The target was a bifunctional nuclease family protein from Halorussus, or possibly one domain of it: MDADIDAVRVAMTDDGPVPVIVLAPNDEEGVLPIFIGFEEAVSIARGMEAEDIGRPMTHDLTLDLVEELGGRVTRVVVSALEDNTYIADLHVDTPRGEAVVDARPSDSLALAARTNAPVEVEDDVFESGRRDRDEFDQLQDIKEVVDLEP

The starting binder was a nanobody, numbered here sequentially along its chain: QVQLQESGGGLVQAGGSLKLSCTASGLSLDIFGAGWFRQIARKKREFVASIDGIEGNTNYLDSVKGRFIISRDDAKNTLYLQMNSLKPEDTAVYYCAAAITAYSYISEDEVNYWGQGTQVTVSS

Co-folded model of the target and the binder:
Amino acid sequence: MDADIDAVRVAMTDDGPVPVIVLAPNDEEGVLPIFIGFEEAVSIARGMEAEDIGRPMTHDLTLDLVEELGGRVTRVVVSALEDNTYIADLHVDTPRGEAVVDARPSDSLALAARTNAPVEVEDDVFESGRRDRDEFDQLQDIKEVVDLEP
Amino acid sequence: QVQLQESGGGLVQAGGSLKLSCTASGLSLDIFGAGWFRQIARKKREFVASIDGIEGNTNYLDSVKGRFIISRDDAKNTLYLQMNSLKPEDTAVYYCAAAITAYSYISEDEVNYWGQGTQVTVSS
């Protein structure tokens, strides 16, 4: 099913922030939360905001390399849950044909945010991990935690 | 700091019941994965039960299915383990566990926070 990156939220704990990506399927009421690392969450948020706040991050370099080699990111699919870990398929058009790269959702979504590539979630993945949107709407947006203006 | 505090352990006769509680501070149990592990003397800590998400999906160690019931009170940020029909082999230190995951099953290496443990002793 087609989905949007609805938000990058932060669950605050006494030991620090725990970021979560909130994926919202277009035709469903629930969301798919994916807990990720802080640096990856900042990268996704920067991609969504199109912020140019210093040195290129690893995801910017990754896209530069893909483009220099004649490739284009075409879509991201959150395709499986294996051993309690979500798996994404990163689809890339290349001069030699389509490539599908097995990747972390955090990396794939950081690239999707920068390219506006479509994001999809497999139906069984969504049904197994879906949560109520209201659980996450009250969490702080990462933009309120990260100083994007140096 | 994040803390998990167990209570409710003790001595009980075989066939009896106990209810364990685990209160969390500094972390919300309804957002993260939560469960119970136990350590029988000189053995590795083993998974007992876990609960996740909105649907209350639960997983149980096969040997406790039908006897143990995990539950969560989100308003109190408290995890429970109702232990019924207790057997001497259930004698262990029981640990509350929390993990930064939304999955219904929690492996020991995924646990981010452990409680101090509470002793449960089942006499024959």
């Amino acid at each position: 099913m087609d989905a949007d990156i609805d938000a990058v939220r932060v669950a605050m704990t006494d030991d620090g922030p725990v970021p979560v990506i909130v994926l919202a399927p277009n035709d469903e009421e629930g969301v798919l939360p994916i807990f990720i690392g802080f640096e990856e969450a900042v990268s996704i948020a920067r991609g969504m905001e199109a912020e140019d706040i210093g040195r290129p991050m690893t995801h910017d370099l990754t896209l530069d390399l893909v483009e220099e080699l004649g490739g284009r990111v075409t879509r991201v699919v959150v395709s499986a849950l294996e051993d309690n870990t979500y798996i994404a398929d990163l689809h890339v058009d290349t001069p030699r044909g389509e490539a599908v790269v097995d990747a972390r959702p955090s990396d794939s979504l950081a690239l999707a945010a920068r390219t506006n590539a479509p994001v999809e979630v497999e139906d069984d993945v969504f049904e197994s991990g879906r949560r109520d949107r209201d659980e996450f709407d009250q969490l702080q947006d990462i933009k309120e935690v990260v100083d994007l203006e140096p | 700091q994040v803390q998990l505090q167990e209570s409710g352990g003790g001595l009980v006769q075989a066939g009896g019941s106990l209810k364990l509680s685990c209160t969390a501070s500094g972390l919300s149990l309804d957002i993260f994965g939560a469960g119970w592990f136990r350590q029988i003397a000189r053995k590795k800590r083993e998974f007992v039960a876990s609960i996740d998400g909105i649907e209350g999906n639960t997983n149980y160690l096969d040997s406790v299915k039908g006897r143990f019931i995990i539950s969560r009170d989100d308003a109190k940020n408290t995890l429970y383990l109702q232990m019924n029909s207790l057997k001497p082999e259930d004698t262990a230190v029981y640990y509350c566990a929390a993990a930064i995951t939304a999955y219904s099953y929690i492996s020991e290496d995924e646990v981010n926070y452990w409680g101090q443990g509470t002793q449960v002793t089942v006499s024959s």

The site on the target centered on a largely nonpolar strand surface formed by Thr13, Val18, Pro33 and Phe35. Around it lay an acidic loop carrying Asp14 and Asp15, a patch made of Leu81, Asn84 and Tyr86, and a partly helical stretch from Arg131 to Leu139.

All structures and binding outcomes here came from prediction, and none was measured. Each step made replacements in the template, the best nanobody so far, and was judged against it.

## Step 1: positions 32 and 100

Phe32→Gln + Ile100→Asn altered two residues that rested against target Val18 and Phe35, with Phe32 also reaching Thr13. The pair was predicted to destabilize the complex greatly, and no reliable binding mode emerged. Polar amides probably made poor partners for this nonpolar surface.

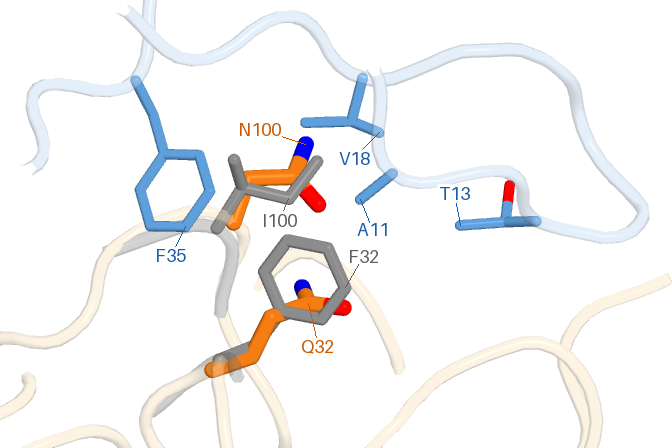
Phe32→Gln + Ile100→Asn overlaid on the template's pose near target Thr13, Val18 and Phe35, with old side chains gray, new ones orange and target residues blue. Throughout, dashed lines are the polar contacts of just the one model drawn; some don't hold up in repeat predictions, and the text doesn't count them.

## Step 2: positions 30 and 31

Asp30→Glu + Ile31→Val came next. The backbone of Asp30 had hydrogen-bonded to target Arg131, while Ile31 touched Phe35. Predicted stability was essentially unchanged, so the template stayed. Glu30 only grazed the target, but Val31 took over the backbone bond to Arg131 and touched Phe35 and Leu139. Gains and losses seemed to cancel.

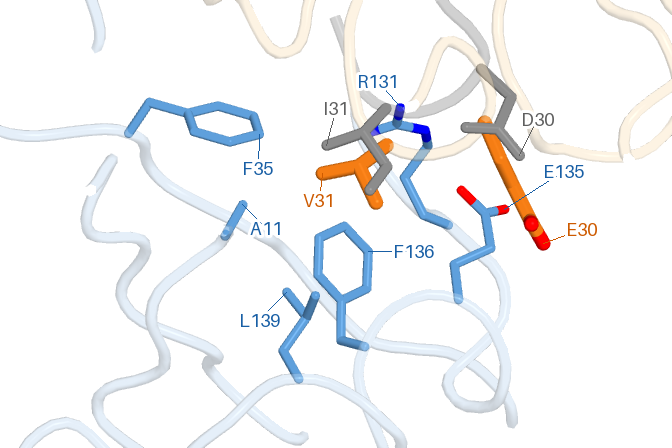
Asp30→Glu + Ile31→Val near target Phe35, Arg131 and Leu139.

## Step 3: positions 26 and 113

Gly26→Asn + Tyr113→Phe involved the target's acidic loop, where Gly26 made a backbone-to-backbone hydrogen bond with Asp14 and Tyr113 hydrogen-bonded to Asp15. A large destabilization was predicted, and the nanobody could not be placed with confidence. Phenylalanine lacks tyrosine's hydrogen-bonding hydroxyl, and asparagine may not have suited a backbone shape available to glycine.

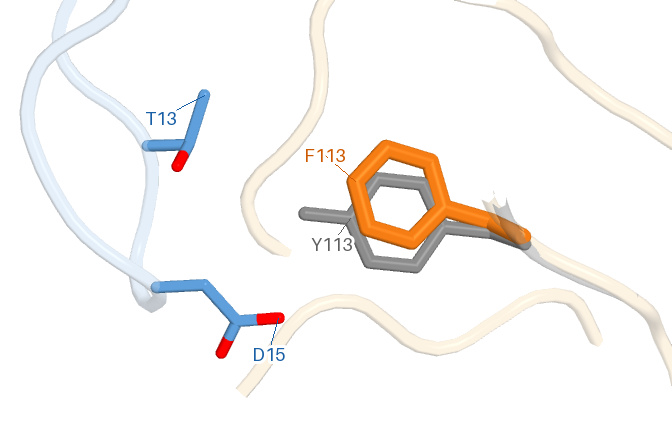
Tyr113→Phe overlaid on the template's pose beside target Thr13 and Asp15.

## Step 4: positions 103 and 113

In Tyr103→Leu + Tyr113→Lys, the first tyrosine had lain against target Leu81, Asn84 and Tyr86 and bonded to the Asn84 backbone, while the second held Asp15. The complex was predicted to be much less stable, with no trustworthy pose. Lysine's charge might seem ideal for an aspartate, but a flexible chain may have been a poor substitute for a ring.

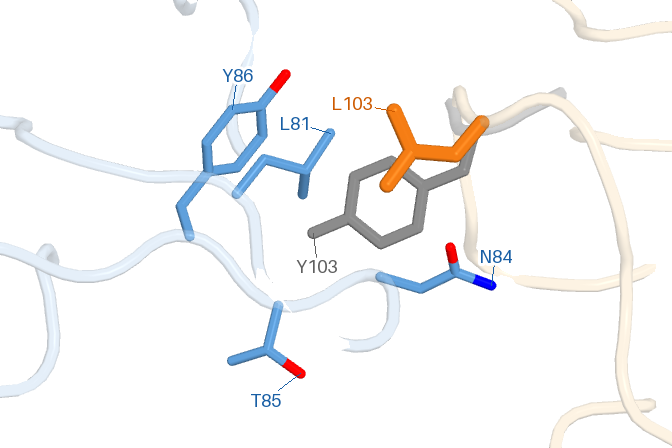
Tyr103→Leu overlaid on the template's pose near target Leu81, Asn84 and Tyr86.

## Step 5: positions 103 and 105

Tyr103→Leu + Tyr105→Arg paired the same leucine with a change at Tyr105, whose backbone bonded to target Asn84. This combination was predicted to stabilize the complex and became the template.

Leu103 kept nonpolar contact with target Leu81 and still touched Asn84, Arg105 retained the backbone bond, and binder Ala102 gained contact with Phe35. The CDR3 loop may have settled more snugly, though neither replacement could be credited alone. Leucine's success here cast suspicion on Lys113 in step 4.

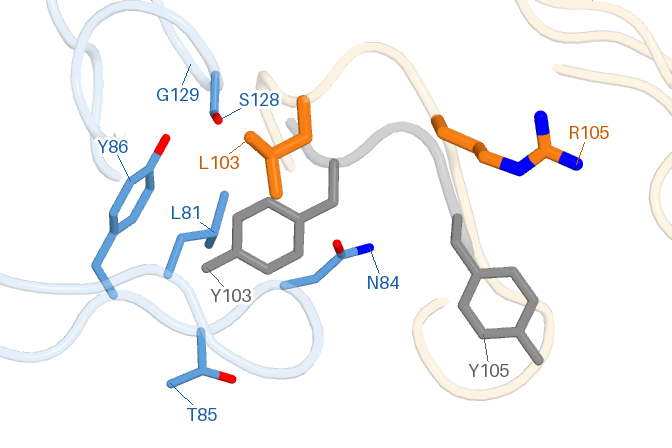
Tyr103→Leu + Tyr105→Arg near target Leu81, Asn84, Tyr86 and Ser128.

## Step 6: positions 26 and 55

Gly26→Ser + Glu55→Asp changed the glycine bonded to target Asp14 and a glutamate lying close to the like-charged Asp132. The prediction was a severe destabilization, leaving the binding mode uncertain. Aspartate retained the negative charge, and this second failure with a side chain at position 26 suggested that glycine mattered.

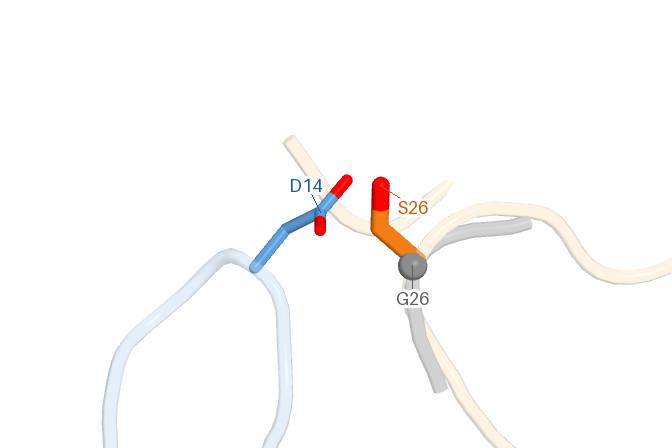
Gly26→Ser overlaid on the template's pose next to target Asp14.

## Step 7: positions 102 and 105

Before Ala102→Val + Arg105→Lys, the alanine touched target Pro33 and Phe35, and the two backbones bonded to Arg131 and Asn84, respectively. The replacements were predicted to destabilize the complex. Those contacts survived and Val102 also leaned on Arg131, but binder Ile31 lost Leu139. The branched valine may have nudged the neighboring loop.

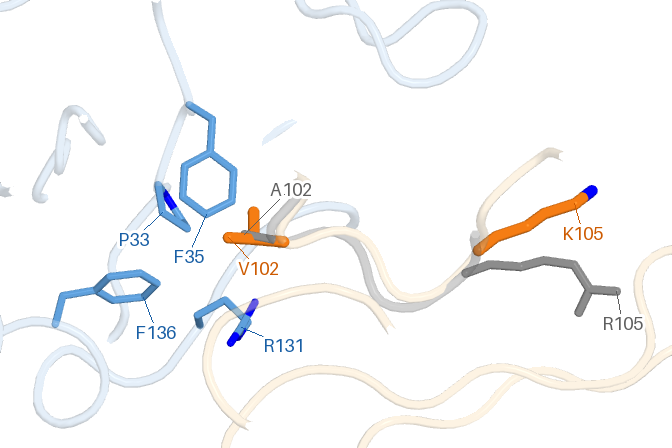
Ala102→Val + Arg105→Lys near target Pro33, Phe35 and Arg131.

## Step 8: positions 32 and 53

Phe32→Tyr + Gly53→Leu enlarged a ring seated among target Ala11, Thr13, Val18 and Phe35, and a glycine that only brushed Arg131 and Glu135. Predicted stability fell sharply, and no dependable pose was found. Either a buried hydroxyl or crowding by leucine could have been responsible.

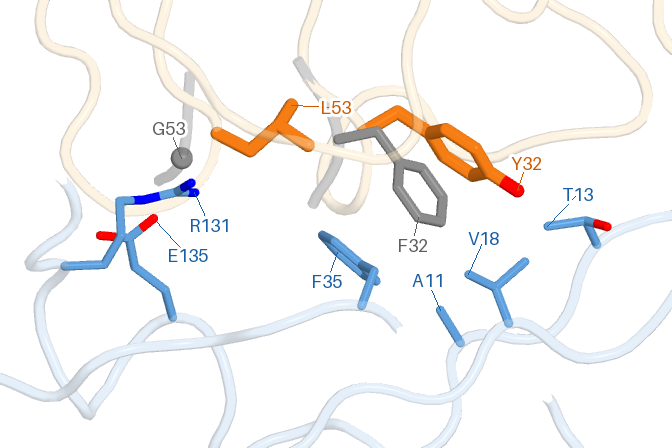
Phe32→Tyr + Gly53→Leu overlaid on the template's pose near target Val18, Phe35, Arg131 and Glu135.

## Step 9: positions 32 and 101

Phe32→Leu + Thr101→Val changed the same ring, along with a threonine in marginal contact with target Phe35. This too was predicted to destabilize the complex greatly, without a convincing pose. Nonpolar character alone was apparently insufficient at position 32, although Val101 may have shared the blame.

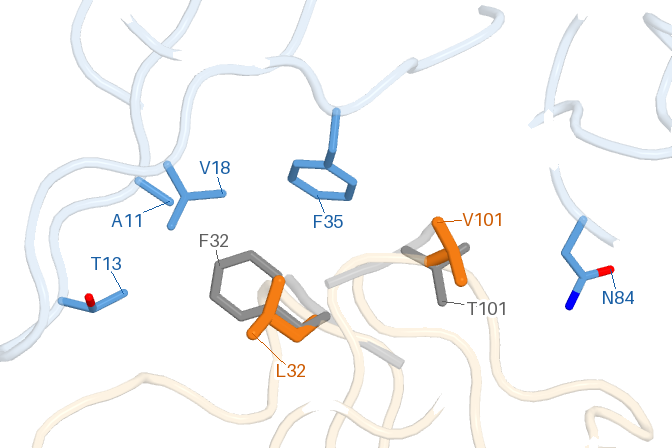
Phe32→Leu + Thr101→Val overlaid on the template's pose near target Thr13, Val18 and Phe35.

## Step 10: positions 105 and 113

Arg105→Leu + Tyr113→Trp replaced the arginine whose backbone bonded to target Asn84 and the tyrosine that held Asp15. A large stabilization was predicted, and the variant became the template.

Trp113 hydrogen-bonded to target Asp15, while Leu105 made no lasting contact. Elsewhere, binder Val2 gained contact with Asp14 and a backbone bond to Asp15, and binder Leu27 met Thr13. Like tyrosine, and unlike phenylalanine or lysine, tryptophan combines a ring with a hydrogen-bond donor. It plausibly helped seat the acidic loop, though an indirect contribution from Leu105 remained possible.

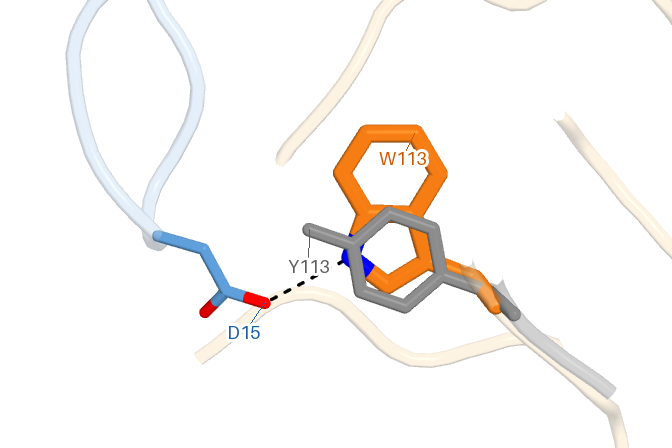
Tyr113→Trp beside target Asp15.

## Step 11: positions 31 and 53

Ile31→Val + Gly53→Tyr altered an isoleucine now resting against target Phe136 and Leu139, and the glycine near Arg131 and Glu135. The complex was predicted to lose stability. Val31 kept both partners, and Tyr53 found no consistent one. The contacts did not explain the loss, but valine's tolerance in step 2 pointed tentatively to the tyrosine.

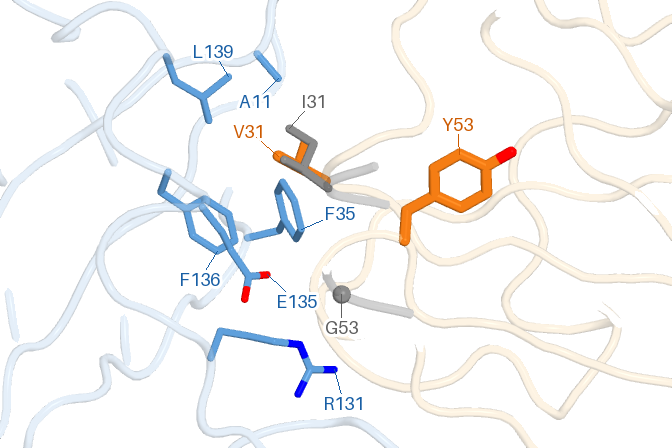
Ile31→Val + Gly53→Tyr near target Arg131, Glu135, Phe136 and Leu139.

## Step 12: positions 53 and 102

Gly53→Asp + Ala102→Val revisited that glycine and the alanine lying against target Pro33 and Phe35. Together they were predicted to destabilize the complex. Asp53 formed a salt bridge with target Arg131 but sat close to Glu135, where repulsion may have offset it. Val102 lacked alanine's backbone bond to Arg131, and binder Leu103 and Glu110 loosened from Tyr86 and Asn84, respectively.

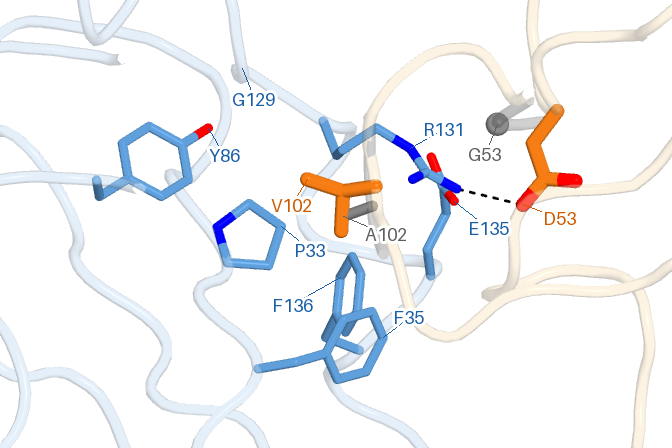
Gly53→Asp + Ala102→Val near target Pro33, Phe35, Arg131 and Glu135.

## Step 13: positions 27 and 104

Leu27→Phe + Ser104→Tyr put rings in place of a leucine touching target Thr13 and a serine whose backbone bonded to Asn84. The predicted destabilization was large. Phe27 still reached Thr13, but Tyr104 had no persistent contact, suggesting that its bulk had shifted this part of CDR3.

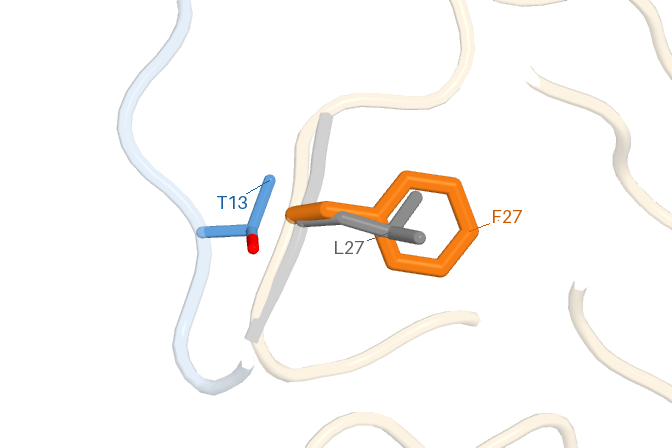
Leu27→Phe beside target Thr13.

## Step 14: positions 30 and 101

Asp30→Asn + Thr101→Pro concerned the aspartate bonded through its backbone to target Arg131 and the threonine skimming Phe35 and Asn84. The pair was predicted to destabilize the complex severely. Asn30 kept the bond and Pro101 met Phe35, but binder Phe32 and Ala102 both lost Phe35, and Ala102 also lost Pro33. Proline's rigid backbone probably distorted the central packing.

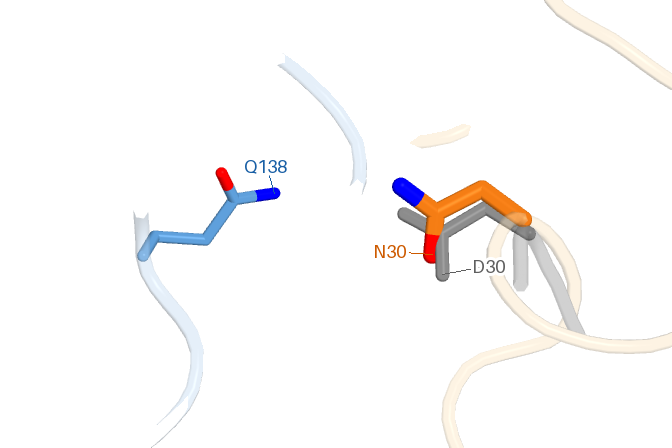
Asp30→Asn near target Gln138.

## Step 15: positions 102 and 104

Ala102→Trp + Ser104→Tyr enlarged the small residues beside target Pro33 and Phe35 and at Asn84. The complex came out far less stable in the prediction. Trp102 added contact with target Val20 and a bond to the Pro33 backbone, and Tyr104 kept the Asn84 bond. However, binder Ile31 lost Phe136 and Leu139, so the added bulk may have pried CDR1 away from the helix.

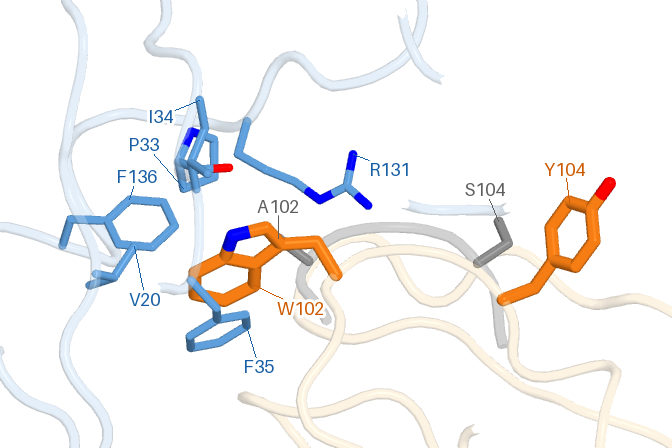
Ala102→Trp + Ser104→Tyr near target Val20, Pro33, Phe35 and Phe136.

## Step 16: positions 27 and 110

Leu27→Ser + Glu110→Tyr changed the leucine against target Thr13 and a glutamate hydrogen-bonded to Asn84. Destabilization was predicted. Ser27 still touched Thr13, and Tyr110 bonded to the Asp83 backbone instead. Binder Val2, Phe32 and Ala102 lost contact with Asp14, Thr13 and Phe35, respectively, hinting at a shift across the interface.

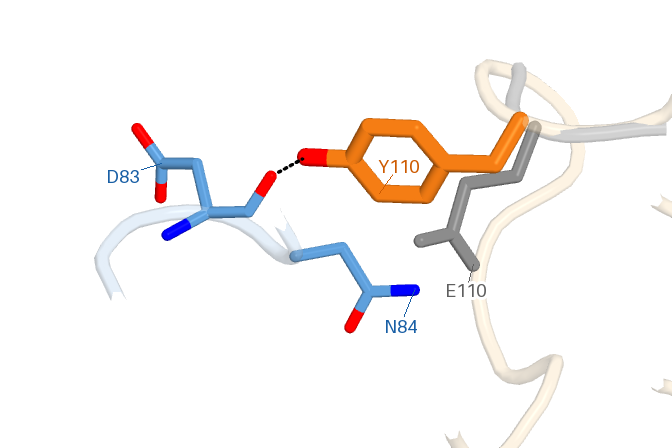
Glu110→Tyr beside target Asp83 and Asn84.

## What the predictions favored

The best design came from step 10 and differed from the start by Tyr103→Leu + Tyr105→Leu + Tyr113→Trp. It was predicted to form a far more stable complex, with a confidently modelled interface: QVQLQESGGGLVQAGGSLKLSCTASGLSLDIFGAGWFRQIARKKREFVASIDGIEGNTNYLDSVKGRFIISRDDAKNTLYLQMNSLKPEDTAVYYCAAAITALSLISEDEVNWWGQGTQVTVSS

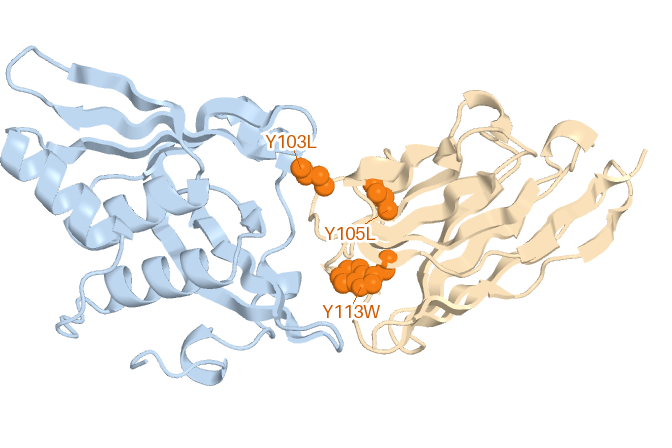
The final complex, with the target pale blue, the binder pale orange and side chains that differ from the start as orange spheres.

Because replacements came in pairs, preferences at single positions remained inferences. The predictions favored a nonpolar core, with binder Phe32 and Ile100 covering target Val18 and Phe35, and a small Ala102 against Pro33 and Phe35. At the target's acidic loop, they favored Gly26 bonded to Asp14 and an aromatic hydrogen-bond donor at position 113 facing Asp15, supported by binder Val2 and Leu27.

At the edges, aliphatic side chains suited position 31, against target Phe136 and Leu139, and position 103, against Leu81 and Tyr86. Binder Ser104 and Glu110 supplied hydrogen bonds to target Asn84, while position 105 accepted quite different side chains.

The predictions argued against polar groups in the core, proline at 101, and added bulk at 26, 53, 102 or 104. New local contacts, even a salt bridge, brought no predicted benefit when established packing elsewhere gave way.